# Designing a nanobody against co-chaperonin GroES

The target is co-chaperonin GroES from Synechococcales: MAAVSLSVSTVKPLGDRVFVKVSESEEKTAGGILLPDTAKEKPQVGEVVQVGPGKRNDDGSRQAPEVGVGDKVLYSKYAGTDIKLSTDEYVLLSEKDILAVVN

The starting nanobody, numbered sequentially along its chain, is: QVQLQESGGGLVQAGGSLRLSCVASGRLDDNTAMVWFRQAPGKERKFVAAIGVGWTLYAESVKGRFTISRDNAKNTVHLQMNSLKPEDTAVYYCHSHDFKTKEHYWGKGTQVTVSS

Predicted starting complex, target first:
Amino acid sequence: MAAVSLSVSTVKPLGDRVFVKVSESEEKTAGGILLPDTAKEKPQVGEVVQVGPGKRNDDGSRQAPEVGVGDKVLYSKYAGTDIKLSTDEYVLLSEKDILAVVN
Amino acid sequence: QVQLQESGGGLVQAGGSLRLSCVASGRLDDNTAMVWFRQAPGKERKFVAAIGVGWTLYAESVKGRFTISRDNAKNTVHLQMNSLKPEDTAVYYCHSHDFKTKEHYWGKGTQVTVSS
């Protein structure tokens, strides 16, 4: 019997969490040049692959997330929790970790 | 708590230039990214440009026309907007994000109107 493994379809972010595929694109820095490891607070760009239902308000309603599946988002490299599925890398962020949608 | 104040908006003809400023009440440190957003009437806010320590990033629609810069001594971020188009008409918002504390702060916005 094969062990159960995680996949993108089985990860359901809760609350304001957002599941992001880490990008290997040339947009890691302005102008496409990689910064040295000593650069502070390196930005990352990734693609949203799953979104949570949104933050629950005090009255029981939900505050819809400001990002959607397919959005490209800018976030800190050190933010969130890294998740590796097969050969791809993902990060589970809270909405607070996202600086901007950069489509 | 950080308070942000934008200035420099106004009415300008297409092809013209404006320089926006955003002054922060608190000290801007190495963990702070400063972002300009804009919101046209009836539209969602859209990313314009961001600056941190050692990096800048621009929306494709403004690349080559807008320049973001940062003066830490004055706790100020600028957005130089050249070759303005009617499509640039929007309220421009300054936004700060602290990577360490995860805090987000917004300014009140400044109106930019570009006439044809």

Every structure and binding outcome here is a computer prediction, and nothing has been measured in an assay.

## The binder's loops and the target's K40, L74 and S76

What happens when the nanobody takes D to F at position 30, G to L at position 54 and H to Q at position 104?

The variant ranks lower than the starting design, which remains the baseline, the best design so far and the one each variant is built on. It gives up binder D30's salt bridge to target K40 and replaces H104, which hydrogen-bonds to the target's K96 backbone. The variant has no reliable modelled pose, so its new contacts are unknown.

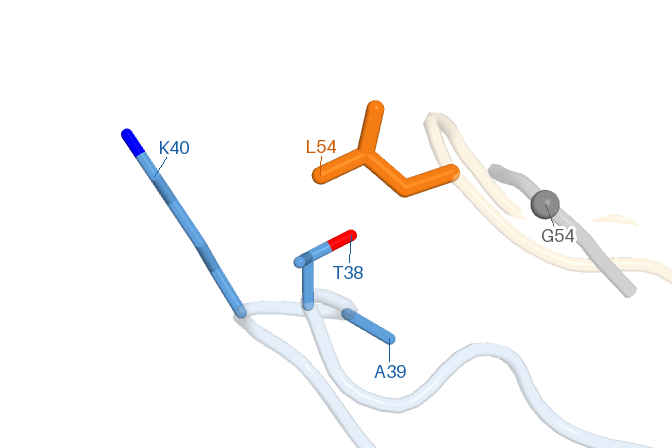
G to L at position 54, with the old residue gray, the new one orange and target T38, A39 and K40 blue. Here and below, any dashes link polar atoms that lie close in one sampled model; the text counts only contacts that most of the models share.

How does the binder fare with N to H at position 31 and W to K at position 55?

Computed binding goes down. Binder N31 only grazes target E41, whereas W55 rests against target P43 and L74. Lysine may suit that nonpolar patch poorly, but the variant's placement is uncertain and neither substitution is tested alone.

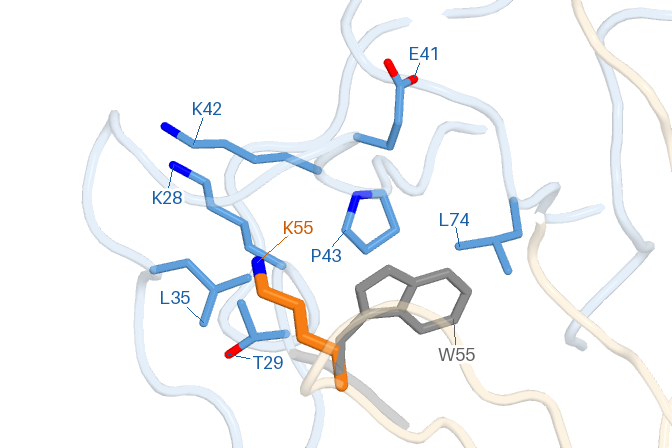
W to K at position 55, laid onto the baseline's pose near target P43 and L74.

What does F to Q at position 99 do?

It underperforms in silico. The binder's F99, in CDR3, lies against target E41 and S76, and with glutamine no dependable pose emerges. Polar neighbors evidently do not guarantee that a polar side chain fits.

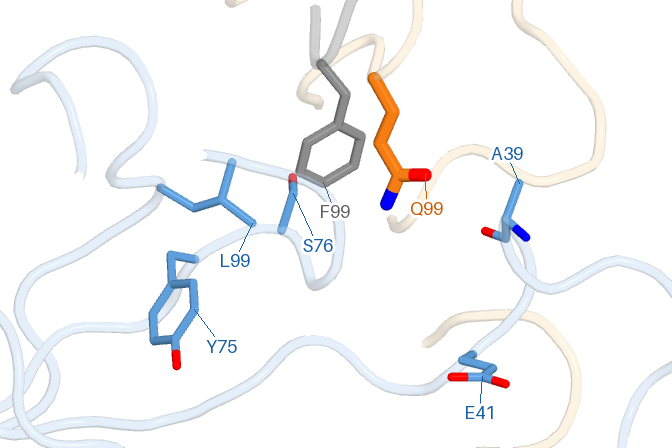
F to Q at position 99, beside target E41, S76 and L99.

What follows from A to Y at position 50, K to V at position 102 and H to I at position 104?

The variant is expected to be a weaker binder. Valine cannot keep binder K102's salt bridge to target D97, and the histidine that bonds to the target's K96 backbone is gone too. Tyrosine adds bulk where A50 just brushes target L74. With no trustworthy pose, the blame cannot be divided.

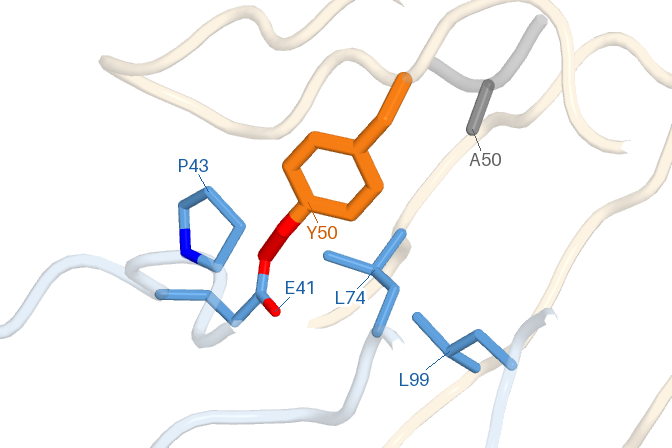
A to Y at position 50, near target P43, L74 and L99.

What about F to L at position 99?

This variant is a poorer predicted binder, with no clear pose. Leucine keeps the hydrophobic character but loses the flat ring, suggesting that hydrophobicity alone cannot preserve the fit against target E41 and S76.

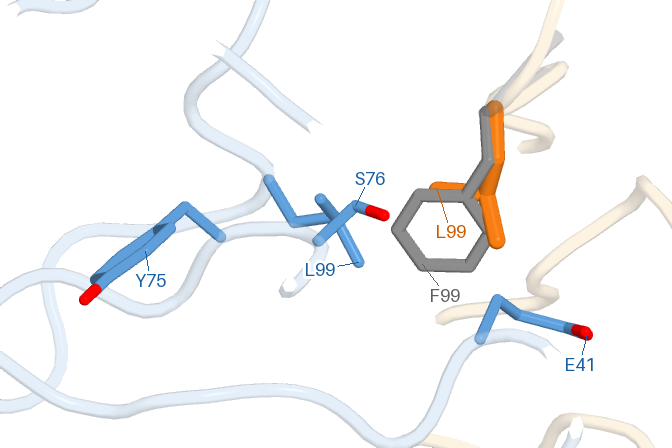
F to L at position 99, beside target E41, Y75, S76 and L99.

How does F to L at position 99 fare together with G to T at position 54 and T to A at position 56?

The combination ranks below the baseline. In CDR2, G54 only skims target L35 and T56 has no consistent partner. The variant cannot be placed reliably, and since the leucine underperforms alone, it may be enough to account for this result.

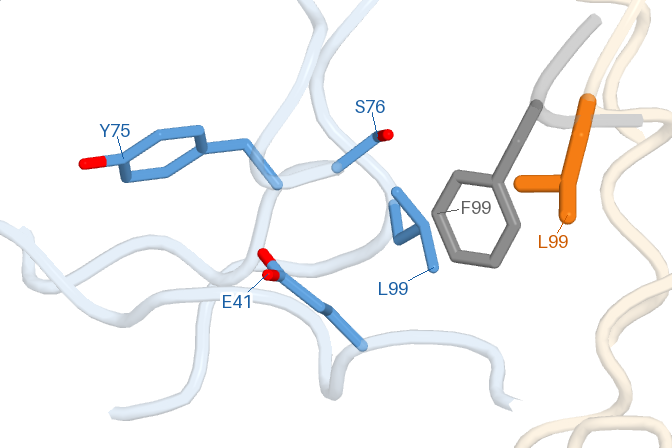
F to L at position 99 in the triple variant, with target E41, S76 and L99.

What is the effect of D to E at position 30, W to F at position 55 and L to Q at position 57?

Computed binding drops. The first two substitutions keep the charge and the aromatic character while altering size. The third puts a polar amide where binder L57 meets target L74 and V102. Poorer coverage of that nonpolar surface is plausible, but no settled pose confirms it.

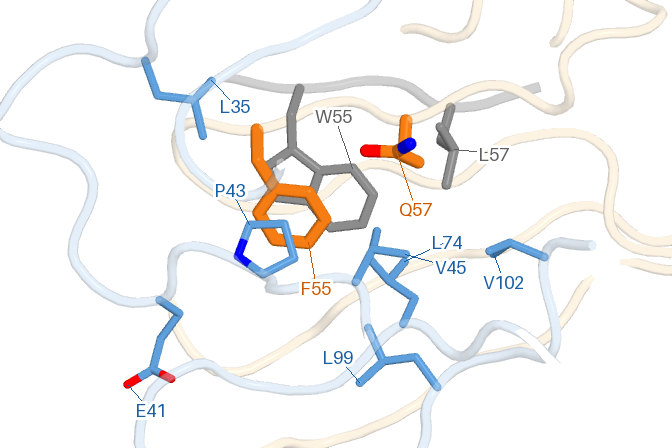
W to F at position 55 and L to Q at position 57, near target P43, L74 and V102.

Where does a variant with D to F at position 30, N to Q at position 31 and G to F at position 54 stand?

It ranks lower. The acid that pairs with target K40 is lost, and a bulky ring replaces the glycine near target L35. Glycine permits backbone shapes that other residues resist, so CDR2 may be strained, though the pose is too uncertain to tell.

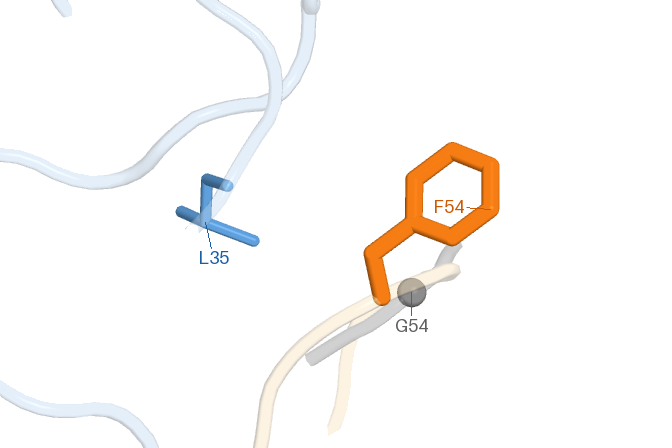
G to F at position 54, near target L35.

## CDR3 and the target's K96 to L99 stretch

How does the nanobody respond to G to Y at position 54, H to F at position 97 and H to Y at position 104?

It underperforms the baseline in silico. Binder H97 rests on target L99 and H104 bonds to the target's K96 backbone, and both become larger rings as position 54 also gains bulk. No convincing pose results, so the contacts do not single out a cause.

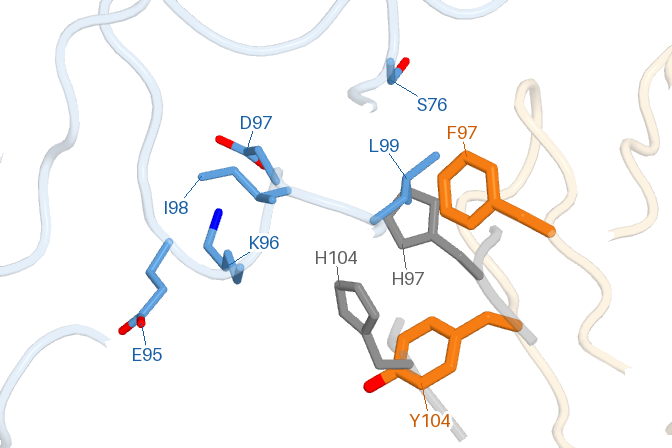
H to F at position 97 and H to Y at position 104, beside target K96, D97, I98 and L99.

What does H to Y at position 97 do?

Computed binding goes up, and this variant becomes the baseline. Y97 keeps the contact with target L99 and adds a hydrogen bond to the target's K96 backbone. The pose shifts, and binder H104 now bonds to the backbone of target I98 and leans on L99. Tyrosine probably suits this site because its ring covers a nonpolar side chain while its hydroxyl can reach exposed backbone.

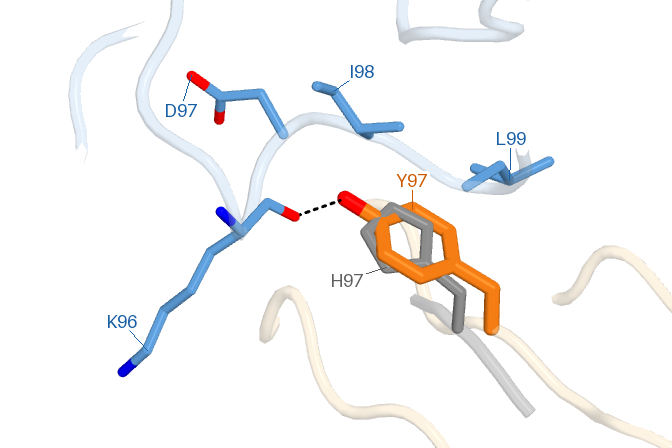
H to Y at position 97, beside target K96, D97, I98 and L99.

## The target's K40 loop and neighboring strands

With Y97 in place, what comes of N to D at position 31, V to D at position 53 and F to M at position 99?

The result is a poorer predicted binder. D53 forms a salt bridge with target K40, replacing V53's packing and backbone hydrogen bond there. M99 touches target P43 instead of E41, S76 and L99, and D31 has no steady partner. The new charge pair apparently does not make up for what is lost.

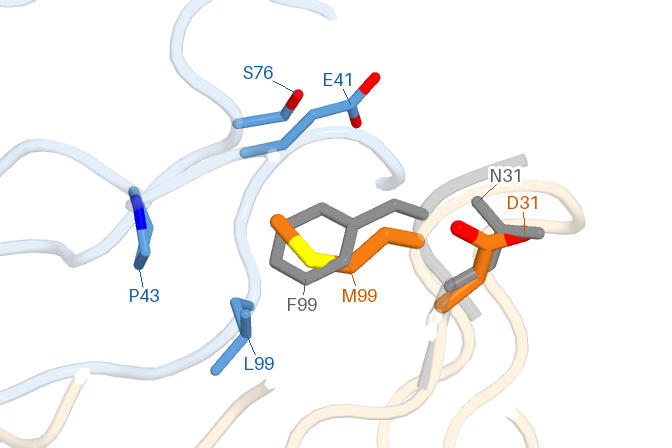
F to M at position 99 and N to D at position 31, with target E41, P43, S76 and L99.

What happens with D to R at position 30, T to S at position 56 and L to R at position 57?

This variant ranks lower. Position 30 trades its salt bridge with target K40 for a hydrogen bond to the target's D37 backbone, and position 57 moves from target L74 to V45. Position 56 still makes no stable contact. Although binder W55 gains target K42, two added positive charges may be unwelcome near this lysine-rich loop.

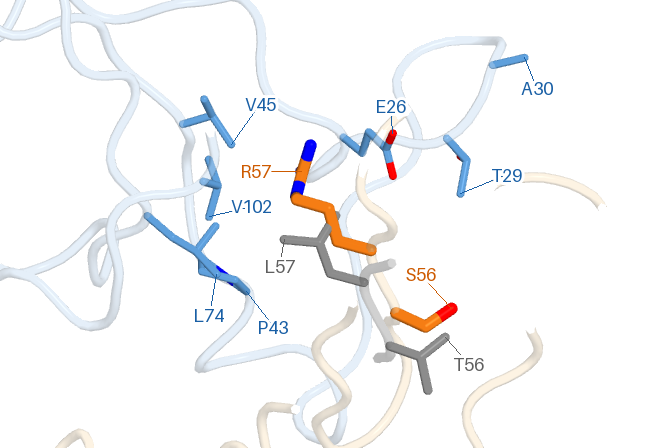
L to R at position 57 and T to S at position 56, near target V45, L74 and V102.

## The target's L74 patch and the backbone around S76 and I98

How do L to I at position 57 and H to R at position 104 affect the design?

The variant outperforms the baseline in silico, and both substitutions are carried forward. I57 sits on target L74 just as leucine does. R104 hydrogen-bonds to the backbone of both target I98 and L99, where histidine bonds only to I98. Binder F47 also gains target L74, and W55 gains target K42. Arginine's reach and multiple donors plausibly help, but neither substitution is isolated.

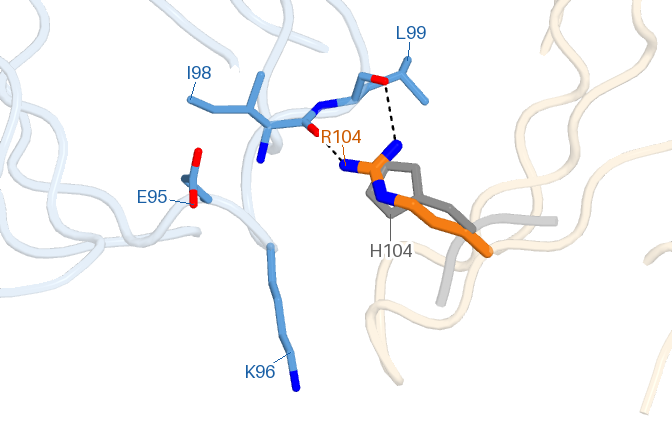
H to R at position 104, beside target E95, K96, I98 and L99.

What does Y to R at position 97 do?

Computed binding falls sharply. The ring that covers target L99 and the hydrogen bond it brings to the target's K96 backbone are removed, and the binder no longer has a reliable pose. Arginine can donate hydrogen bonds, but its flexible, charged chain seems a poor replacement for a ring here.

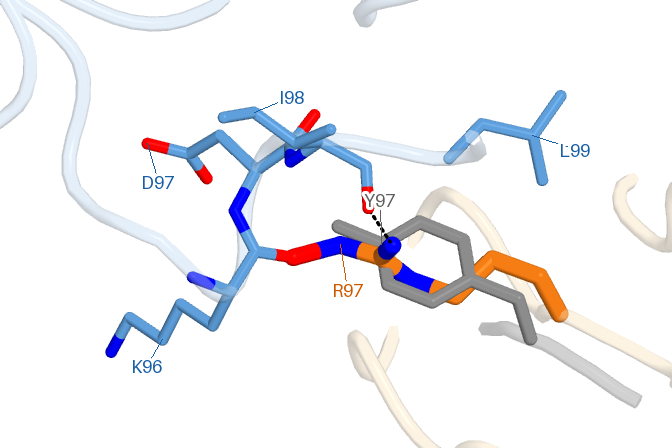
Y to R at position 97, beside target K96, D97, I98 and L99.

What results from V to D at position 53, I to Y at position 57 and F to E at position 99?

The variant is expected to be a stronger binder and becomes the baseline. Y57 leaves target L74 to spread over P43, V45 and V102 and hydrogen-bond to K72, while binder W55 takes up L74. E99 lies against target S76 and Y78, with hydrogen bonds from its own backbone to S76 and to the target's K77 backbone. Binder N31 also bonds to target Y78, and Y97 gains target S76.

There are costs. D53 gives up valine's hold on target K40 and only grazes E41 and K77, and binder D30, A33 and F47 stop resting on target K40, L99 and L74, respectively. Broader nonpolar coverage and new hydrogen bonds probably outweigh these losses, though no single substitution can be credited.

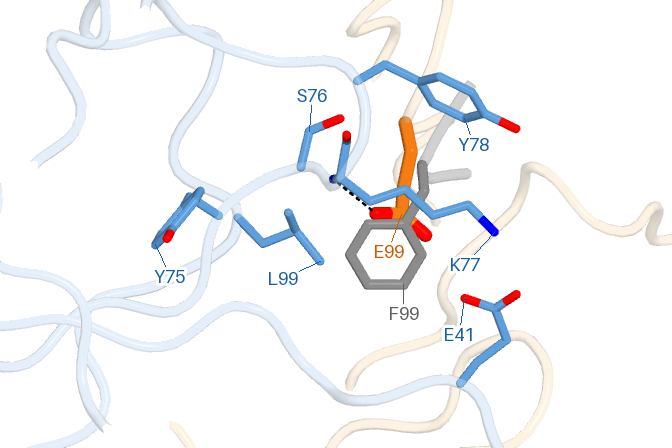
F to E at position 99, near target S76, K77 and Y78.

How does the design fare with Y to E at position 57, Y to V at position 97 and E to D at position 99?

It ranks far lower, and the baseline stays. Glutamate puts a charge where a ring covers target P43, V45 and V102. Valine lacks tyrosine's means of bonding to the target's K96 and D97 backbone, and aspartate has less reach toward target K77 and Y78. Any of these could contribute, and there is no dependable pose to separate them.

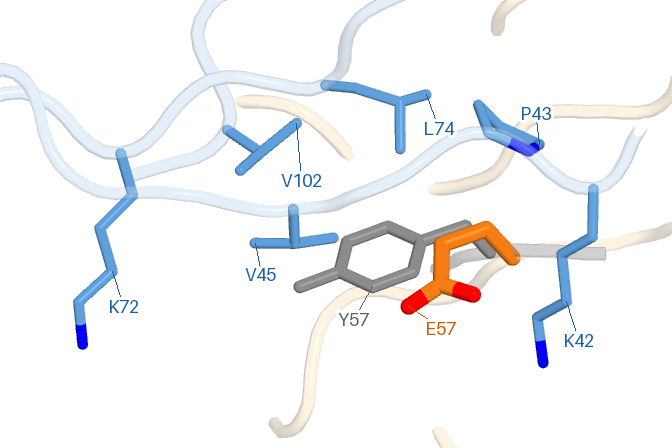
Y to E at position 57, near target P43, V45, K72 and V102.

## The whole interface

The best design overall is: QVQLQESGGGLVQAGGSLRLSCVASGRLDDNTAMVWFRQAPGKERKFVAAIGDGWTYYAESVKGRFTISRDNAKNTVHLQMNSLKPEDTAVYYCHSYDEKTKERYWGKGTQVTVSS

It carries V to D at position 53, L to Y at position 57, H to Y at position 97, F to E at position 99 and H to R at position 104. It ranks far higher than the starting design, and its interface is predicted with moderate confidence.

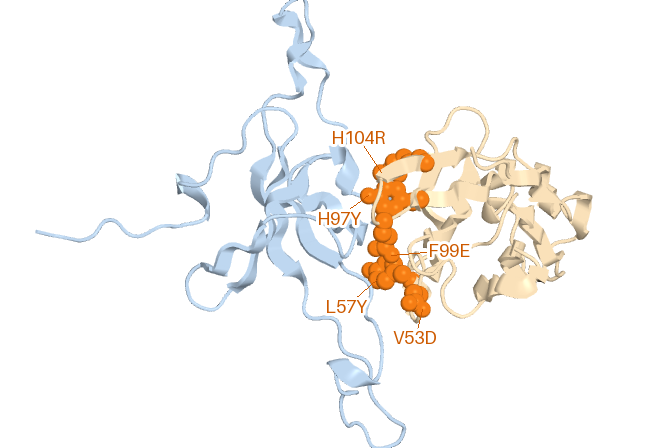
The final complex, with the target pale blue, the binder pale orange and the side chains that differ from the start as orange spheres.

The predictions favor a binder that covers the target's nonpolar side chains while hydrogen-bonding to nearby backbone. The clearest case is tyrosine at binder position 97, which rests on target L99 and bonds to the K96 and D97 backbone. With support only from combined substitutions, they also favor a long donor such as arginine at 104, tyrosine at 57 over target P43, V45 and V102, and glutamate at 99 beside target S76 to Y78. The binder's aromatic F37, F47 and W55 together cover target A100, V102, P43 and L74, while binder K102 pairs with target D97 and N31 bonds to target Y78.

The predictions disfavor arginine at binder position 97 and, in the starting design, glutamine or leucine at 99. Less certainly, because these come in combinations, they argue against replacing G54, putting a charge at 55 or 57, or removing the charges of D30 and K102.